# Nanobody replacements against a DUF3562 domain-containing protein from Syntrophus

Target sequence: MEPLKLGEETERKKHQQSIEDLCRLLEMPMEKISAAYAQELEMMRHTAKIKEFLPILVSRKVKSFLRRP

Starting nanobody, numbered sequentially: QVQLVESGGGLVQAGDSLTLSCAASGRTFSILIEGWFRQHPGKEREFVASIKVSDGSTYYADSVKGRFTISRDDVKNMVYLQMNSLKPEDTAVYYCAAIDADGDYPGYDGFDYWGQGTQVTVSS

Computed backbone of the complex, before any changes:
């Protein structure tokens, strides 16, 4: 089994932590949060020049989208 | 909403140091990340440095690591860029920018607010 690249593993962990934080904040099921997060991440990662900001930007968008009445 | 004002730019010689300042006013409590970009003549803006408000963690472009330091004064809502060992290739307009909690992607990697820019010129 190939070891994961350190940068990719660190990035994946940051996204997973963001998803968990959103679940607690919004009091919603992991499945719903994960699906919304993955969709937004996929759209943003192709245009983002600075990947370091993606967890914050995706979380901001998911929070805004799912809090709508 | 949020206004950002840069200061501290000027003309210096290679090897000199310079400190840029960015004053934030308005709804500053919603800022998530503050940072610095620069724009060389005829080029697109490029990222220089950022600081996360929540924990103070910093991130630097490779071209400035070890020479530039970003810092934040939470009480004054000031962000600073300490630039050491300046080179002619650091000549650019430097912009302060912020990612806001209520902003929309996709402006400049999510940076919603921008200052007017301050010119830094490094002569050889």
């Amino acid at each position: 089994m190939e070891p994961l690249k350190l940068g990719e593993e660190t990035e994946r962990k940051k996204h997973q932590q963001s998803i968990e934080d959103l679940c607690r904040l919004l009091e919603m099921p992991m499945e719903k949060i994960s699906a919304a997060y993955a969709q937004e991440l996929e759209m943003m990662r192709h245009t983002a020049k600075i990947k370091e900001f993606l967890p914050i930007l995706v979380s901001r968008k998911v929070k805004s989208f799912l809090r709508r009445p | 909403q949020v206004q950002l004002v840069e200061s501290g730019g000027g003309l210096v010689q290679a090897g000199d140091s310079l400190t840029l300042s960015c004053a934030a006013s308005g709804r500053t409590f919603s800022i998530l990340i503050e940072g610095w970009f620069r724009q060389h003549p005829g080029k697109e803006r490029e990222f220089v440095a950022s600081i996360k408000v929540s924990d103070g963690s910093t991130y630097y472009a490779d071209s400035v690591k070890g020479r530039f330091t970003i810092s934040r004064d939470d009480v004054k809502n000031m962000v600073y860029l300490q630039m050491n060992s300046l080179k002619p290739e650091d000549t650019a307009v430097y912009y302060c920018a912020a990612i806001d909690a209520d902003g929309d992607y996709p402006g400049y990697d999510g940076f919603d607010y921008w200052g007017q820019g301050t010119q830094v010129t490094v002569s050889s």

All structures and binding outcomes here are computed, not measured.

## Trial 1: Asp102Ile

Problem: How does Asp102Ile, in CDR3, compare with the starting nanobody?

Solution: It ranks about the same, so the start remains the reference, the best design so far. Both side chains only graze target Arg60, suggesting that this charge matters little. Target Ile50 trades contact with binder Tyr59 for binder Phe37.

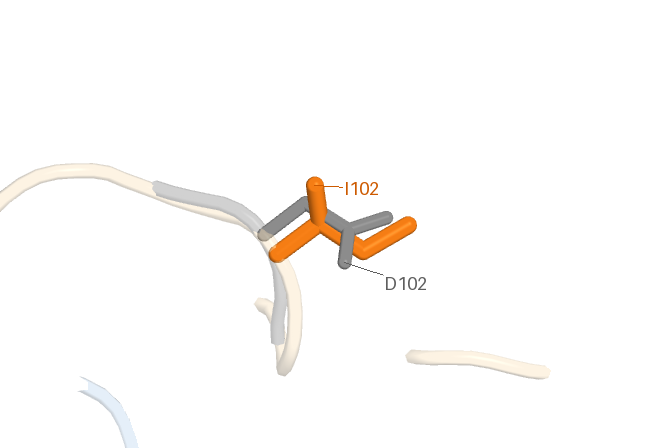
Asp102Ile, with no target residue near enough to draw; close-ups show old side chains gray, new ones orange and target residues blue. The close-ups each come from a single predicted structure, whose polar contacts are dashed; the discussion ignores those that don't recur across predictions.

## Trial 2: Tyr108Pro + Asp109Ile

Problem: What does Tyr108Pro + Asp109Ile do in CDR3?

Solution: The pair is predicted to improve binding and becomes the reference. Tyr108 had no stable contact, whereas Pro108 rests against target Lys49 and forms a backbone-to-backbone hydrogen bond with it. Ile109 gives up aspartate's packing and hydrogen bonds to the backbone of target Lys49 and Ile50, and only brushes the latter. Binder Phe37 takes over from Tyr59 against target Ile50. Proline's rigid ring may steady the loop, though neither replacement is tested alone.

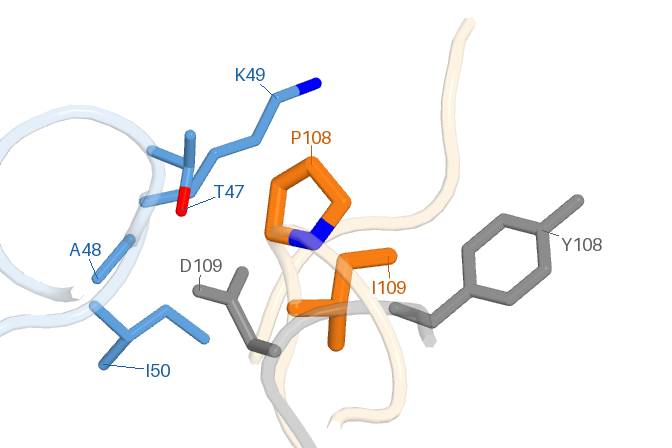
Tyr108Pro + Asp109Ile beside target Thr47, Ala48, Lys49 and Ile50.

## Trial 3: Tyr59Asn + Pro108Gln

Problem: How does Tyr59Asn + Pro108Gln, spanning CDR2 and CDR3, fare?

Solution: It ranks far worse and is dropped. In the reference, Tyr59 lies against target Glu52 and Pro108 holds target Lys49. The variant cannot be placed reliably, so losing either ring could be responsible.

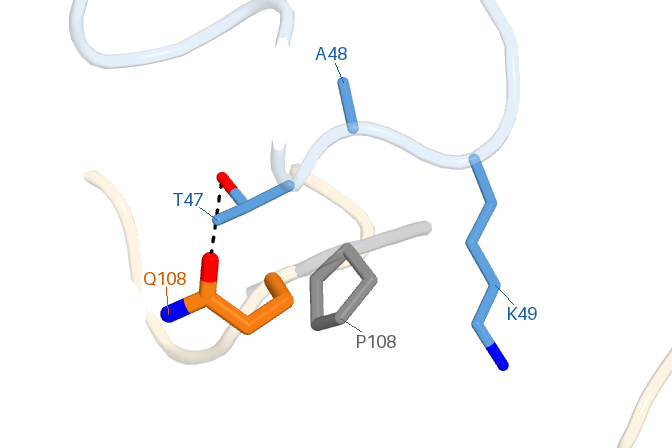
Pro108Gln near target Thr47, Ala48 and Lys49.

## Trial 4: Ser50Leu

Problem: What follows from Ser50Leu in CDR2?

Solution: This replacement is predicted to impair binding severely and is discarded. Ser50 fits against target Phe53, and leucine yields no dependable model of the complex. A greasy side chain might seem suited to an aromatic neighbor, but there is probably too little room.

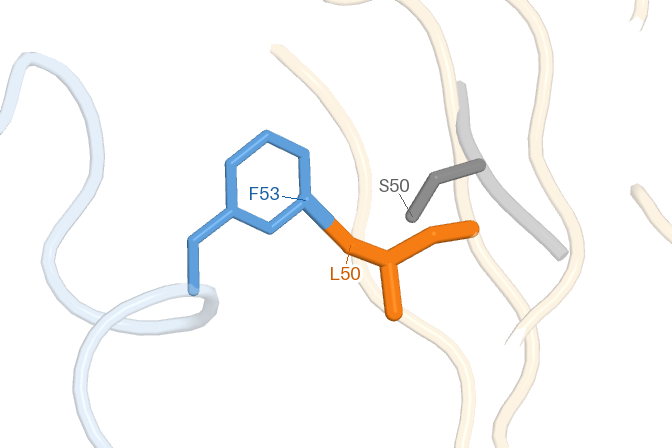
Ser50Leu beside target Phe53.

## Trial 5: Ile33Val

Problem: How does Ile33Val, one carbon shorter in CDR1, rank?

Solution: It ranks higher and becomes the reference. Isoleucine touched target Phe53 and Ile56, while valine keeps only Phe53. Losing a contact does not explain the gain, but the smaller branched side chain may let the surrounding surfaces settle together.

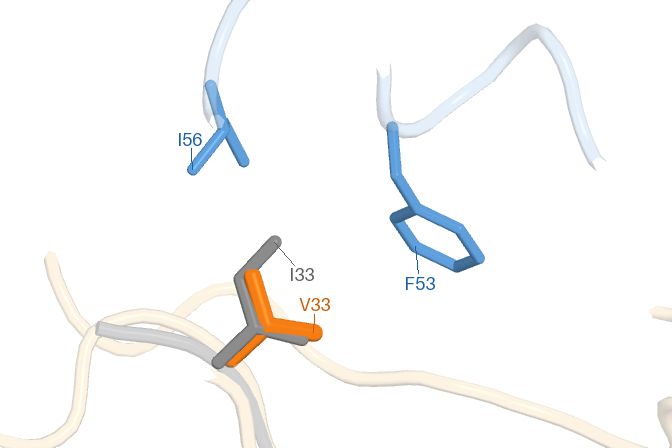
Ile33Val beside target Phe53 and Ile56.

## Trial 6: Thr58Leu + Asp100Ser

Problem: What is the effect of Thr58Leu in CDR2 with Asp100Ser in CDR3?

Solution: Together they rank better, and both are carried forward. Neither residue at 58 makes lasting contact with the target. Ser100 keeps aspartate's hydrogen bond to target Arg60, which uses the binder's backbone and needs no acidic side chain. The contacts leave the improvement unexplained.

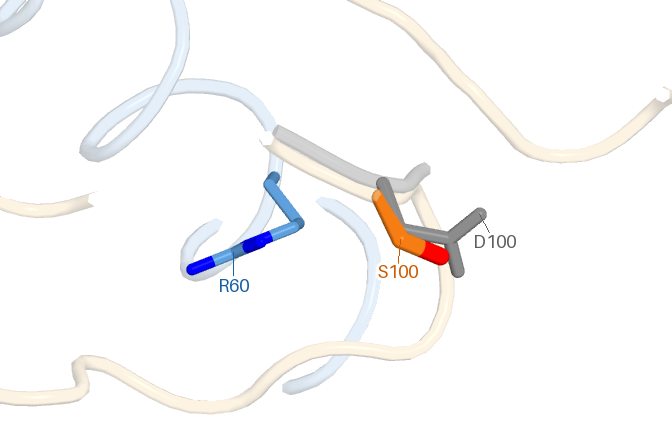
Asp100Ser beside target Arg60.

## Trial 7: Asp104Thr + Tyr105Asn + Phe111Met

Problem: How does CDR3 respond to Asp104Thr + Tyr105Asn + Phe111Met?

Solution: The trio is predicted to improve binding, making a new reference. Asp104's salt bridge with target Lys61 disappears, and Thr104 just reaches target Arg60. Position 105 has no stable contact before or after. Met111 packs against target Phe53 as phenylalanine did, and binder Val33 now reaches target Ile56. Flexible methionine may let this hydrophobic cluster fit better, but the credit cannot be divided.

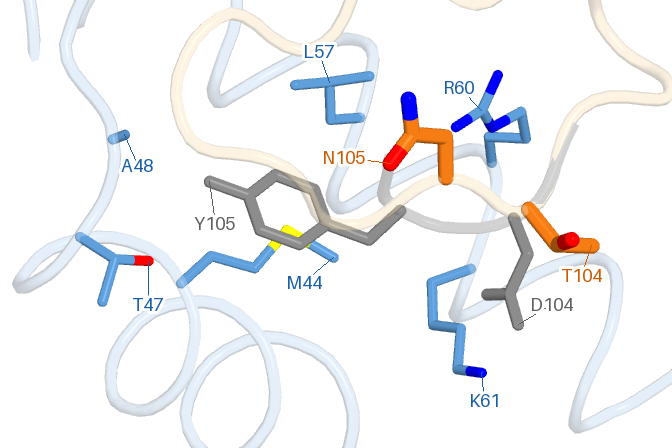
Asp104Thr + Tyr105Asn near target Met44, Thr47, Ala48, Leu57, Arg60 and Lys61.

## Trial 8: Ser54Lys + Pro106Ser

Problem: Where does Ser54Lys in CDR2 with Pro106Ser in CDR3 rank?

Solution: It ranks level with the reference, which stays. Position 54 remains out of steady contact, and Ser106, unlike proline, skims target Met44 and Lys61. Binder Tyr59 gains packing against target Ile50, and binder Asn105 a backbone hydrogen bond to target Arg60. However, binder Lys52 approaches the similarly charged target Lys14, perhaps offsetting those gains.

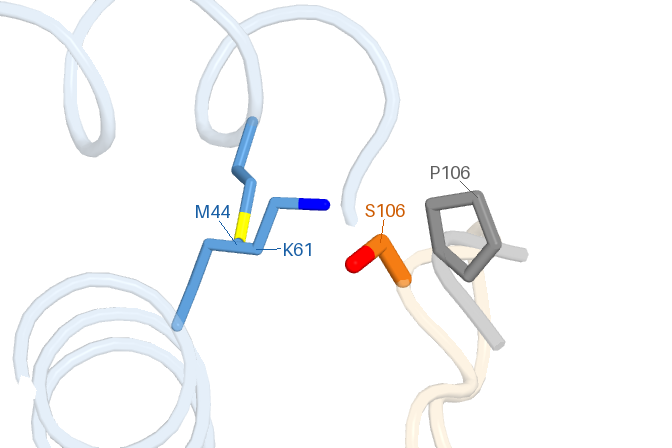
Pro106Ser near target Met44 and Lys61.

## Trial 9: Gly103Asn + Pro108Ile

Problem: What happens with Gly103Asn + Pro108Ile in CDR3?

Solution: The design ranks much lower and is set aside. Asn103 preserves glycine's backbone hydrogen bond to target Arg60. Ile108 loses proline's hydrogen bond and packing with target Lys49 and only grazes target Thr47, although binder Ile109 now leans on that lysine. Exchanging both flexible glycine and rigid proline plausibly reshapes the loop.

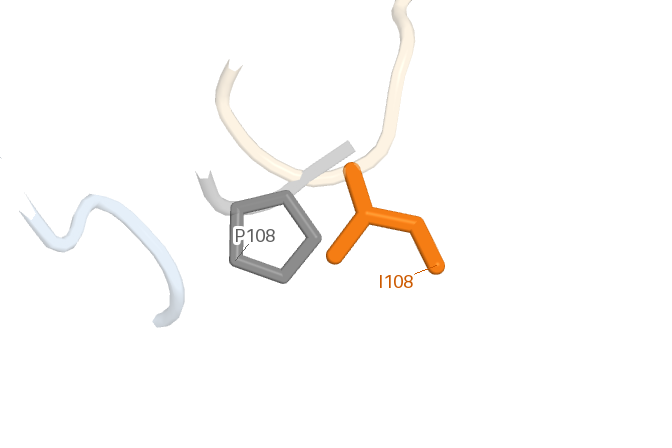
Pro108Ile, with the old binder laid onto the new pose and no target residue near enough to draw.

## Trial 10: Lys52Met + Gly103Trp

Problem: How does Lys52Met in CDR2 fare alongside Gly103Trp in CDR3?

Solution: The combination is predicted to impair binding greatly and is not kept. Lys52 lay against target Ile56, whereas methionine meets target Phe53. Trp103 retains the backbone bond to target Arg60, but binder Pro108 loses its hold on target Lys49. New hydrogen bonds, from binder Tyr59 to target Lys14 and binder Asn105 to target Lys61, apparently cannot compensate.

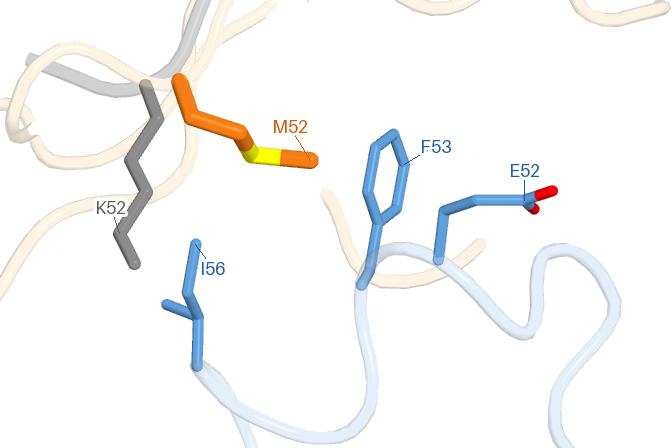
Lys52Met near target Glu52, Phe53 and Ile56.

## Trial 11: Lys52Tyr + Gly103Val

Problem: What does Lys52Tyr + Gly103Val do at the same positions?

Solution: It ranks far below the reference, which stands. With no trustworthy placement, the former contacts with target Ile56 and Arg60 cannot be followed. Tyrosine may crowd the interface, or branched valine may restrict a backbone shape that glycine allows.

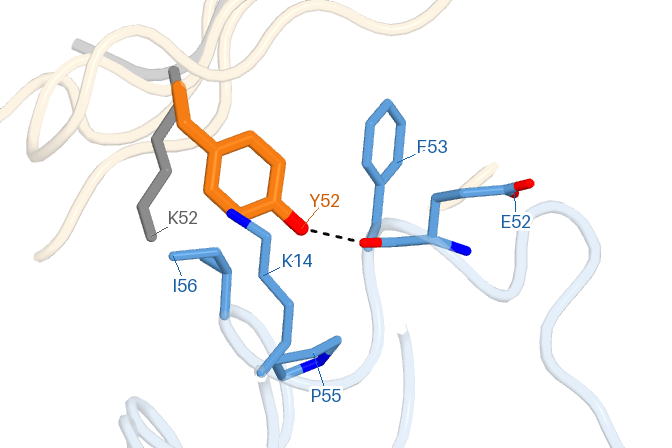
Lys52Tyr near target Lys14, Glu52, Phe53, Pro55 and Ile56.

## Trial 12: Tyr59Ser + Ala101Ser + Gly103Phe

Problem: How does Tyr59Ser in CDR2 rank with Ala101Ser + Gly103Phe in CDR3?

Solution: The set ranks much worse and is rejected. Ser59 exchanges tyrosine's packing against target Glu52 for a hydrogen bond. Position 101 still grazes target Arg60, and Phe103 keeps the backbone bond to it. As with Trp103, binder Asn105 bonds to target Lys61 while binder Pro108 releases target Lys49, hinting that bulk at 103 shifts the loop.

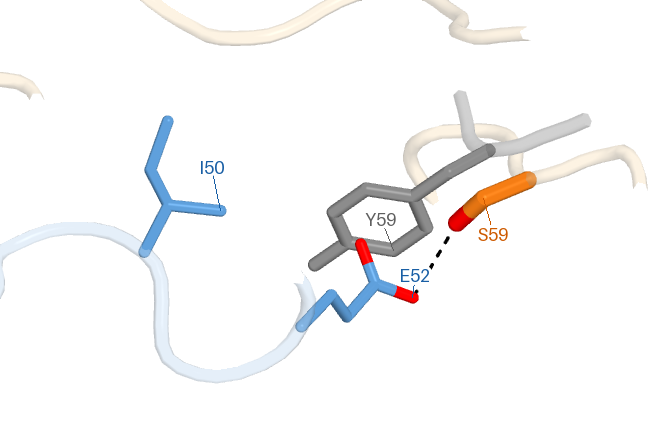
Tyr59Ser near target Ile50 and Glu52.

## Trial 13: Lys52Arg + Ser100Thr + Gly103Thr

Problem: What comes of Lys52Arg in CDR2 with Ser100Thr + Gly103Thr in CDR3?

Solution: These replacements are predicted to impair binding sharply, so none is kept. Arg52 still touches target Ile56 but brings its positive charge near target Lys14. Both threonines preserve the backbone bonds to target Arg60. Repulsion is an incomplete explanation, since a similar approach was tolerated in trial 8; losing glycine may also matter.

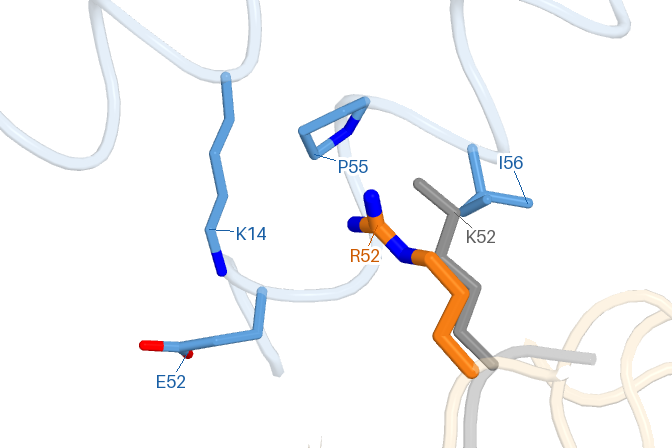
Lys52Arg near target Lys14, Glu52, Pro55 and Ile56.

## Trial 14: Val33Ala + Pro108Leu

Problem: How does Val33Ala in CDR1 fare with Pro108Leu in CDR3?

Solution: The pair ranks far lower, leaving the reference unchanged. No reliable complex emerges. Alanine may be too short to cover target Phe53 and Ile56 as valine does, and leucine lacks the ring that may position the backbone against target Lys49.

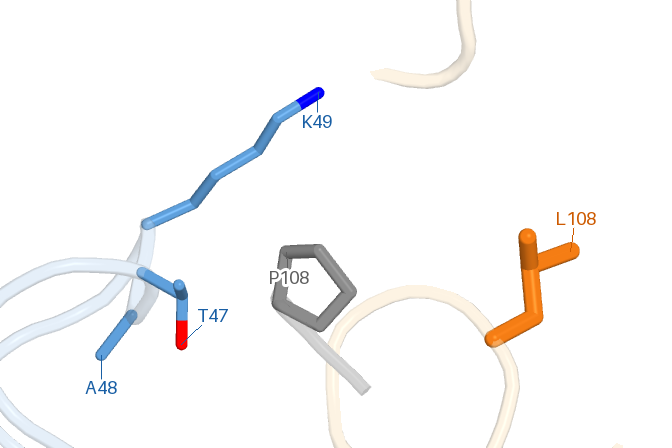
Pro108Leu near target Thr47, Ala48 and Lys49, with the variant laid onto the earlier design's pose.

## Trial 15: Ile99Leu + Ser100Met

Problem: What is the effect of Ile99Leu + Ser100Met in CDR3?

Solution: The variant ranks far worse and is dropped. Leu99 keeps isoleucine's contacts with target Phe53 and Leu57 and adds target Ile56, which binder Val33 stops touching. Met100 maintains the backbone bond to target Arg60. Altered packing may contribute, but these modest shifts do not account for so large a fall.

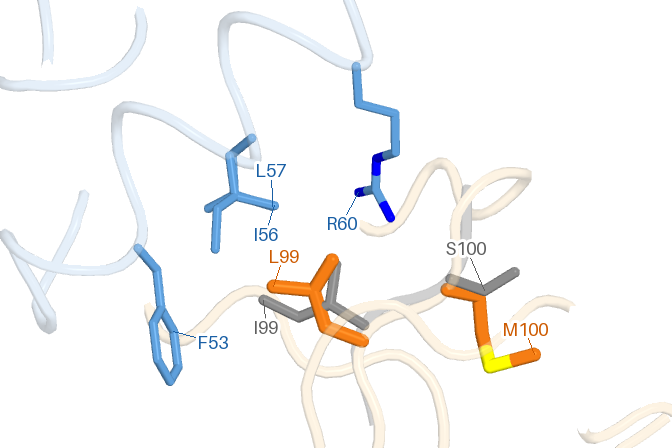
Ile99Leu + Ser100Met near target Phe53, Ile56, Leu57 and Arg60.

## Trial 16: Pro108Phe + Ile109Asp

Problem: Where does Pro108Phe + Ile109Asp, in CDR3, rank?

Solution: It ranks much lower, and the reference holds. Phe108 lies against target Lys49 without proline's backbone bond. Where isoleucine only brushed the target, Asp109 recovers its original packing and hydrogen bonds to the backbone of target Lys49 and Ile50. This roughly reverses trial 2, suggesting that the proline arrangement is worth more than aspartate's bonds.

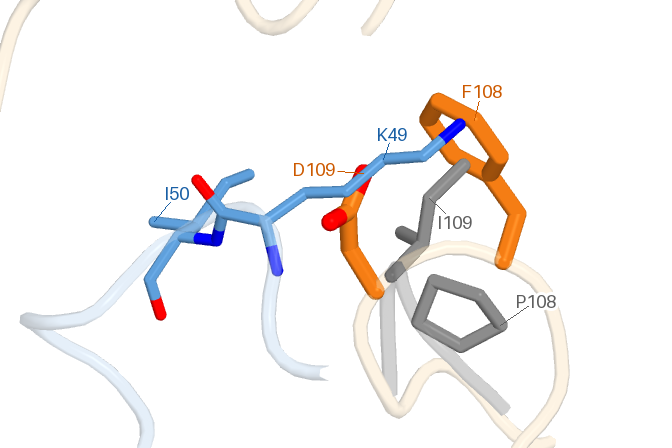
Pro108Phe + Ile109Asp beside target Lys49 and Ile50, with the old binder laid onto the new pose.

## The resulting design

The best design comes from trial 7 and carries Ile33Val + Thr58Leu + Asp100Ser + Asp104Thr + Tyr105Asn + Tyr108Pro + Asp109Ile + Phe111Met. It ranks far better than the start, with moderate confidence in its predicted interface.

Final sequence: QVQLVESGGGLVQAGDSLTLSCAASGRTFSILVEGWFRQHPGKEREFVASIKVSDGSLYYADSVKGRFTISRDDVKNMVYLQMNSLKPEDTAVYYCAAISADGTNPGPIGMDYWGQGTQVTVSS

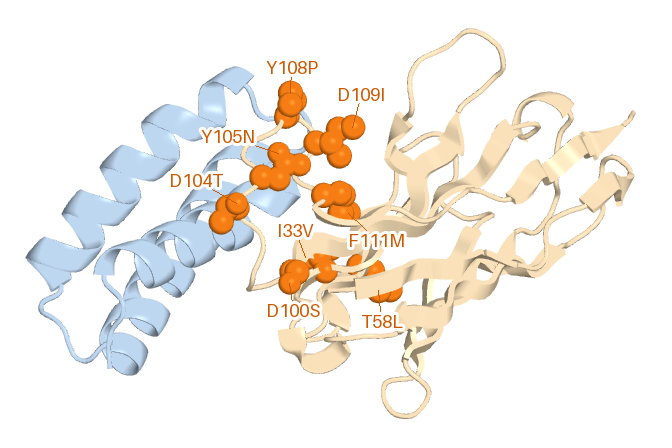
The final complex, with target pale blue, binder pale orange and side chains that differ from the start as orange spheres.

## What this target wants from a binder

The predictions favor closely fitted, largely hydrophobic cover for the target's helical Phe53, Ile56 and Leu57. Binder Val33, Phe47, Ser50, Ile99 and Met111 surround that phenylalanine, while Leu32, Val33 and Lys52 meet the isoleucine. Valine is preferred to isoleucine at 33, and small serine to leucine at 50.

At the target's loop, the models favor binder Pro108, paired with Ile109, presenting its backbone to target Lys49. Framework Glu44 forms a salt bridge with that lysine, and aromatic Phe37 and Phe47 cover target Ile50. Target Arg60 takes backbone hydrogen bonds from binder Ser100 and Gly103 and a salt bridge from binder Asp112.

The predictions argue against bulk at binder position 50 and against replacing Gly103 or Pro108. Variants changing Lys52, Tyr59 or Ile99 also rank far lower. Apart from position 50, these warnings rest on combined replacements, so individual blame remains uncertain.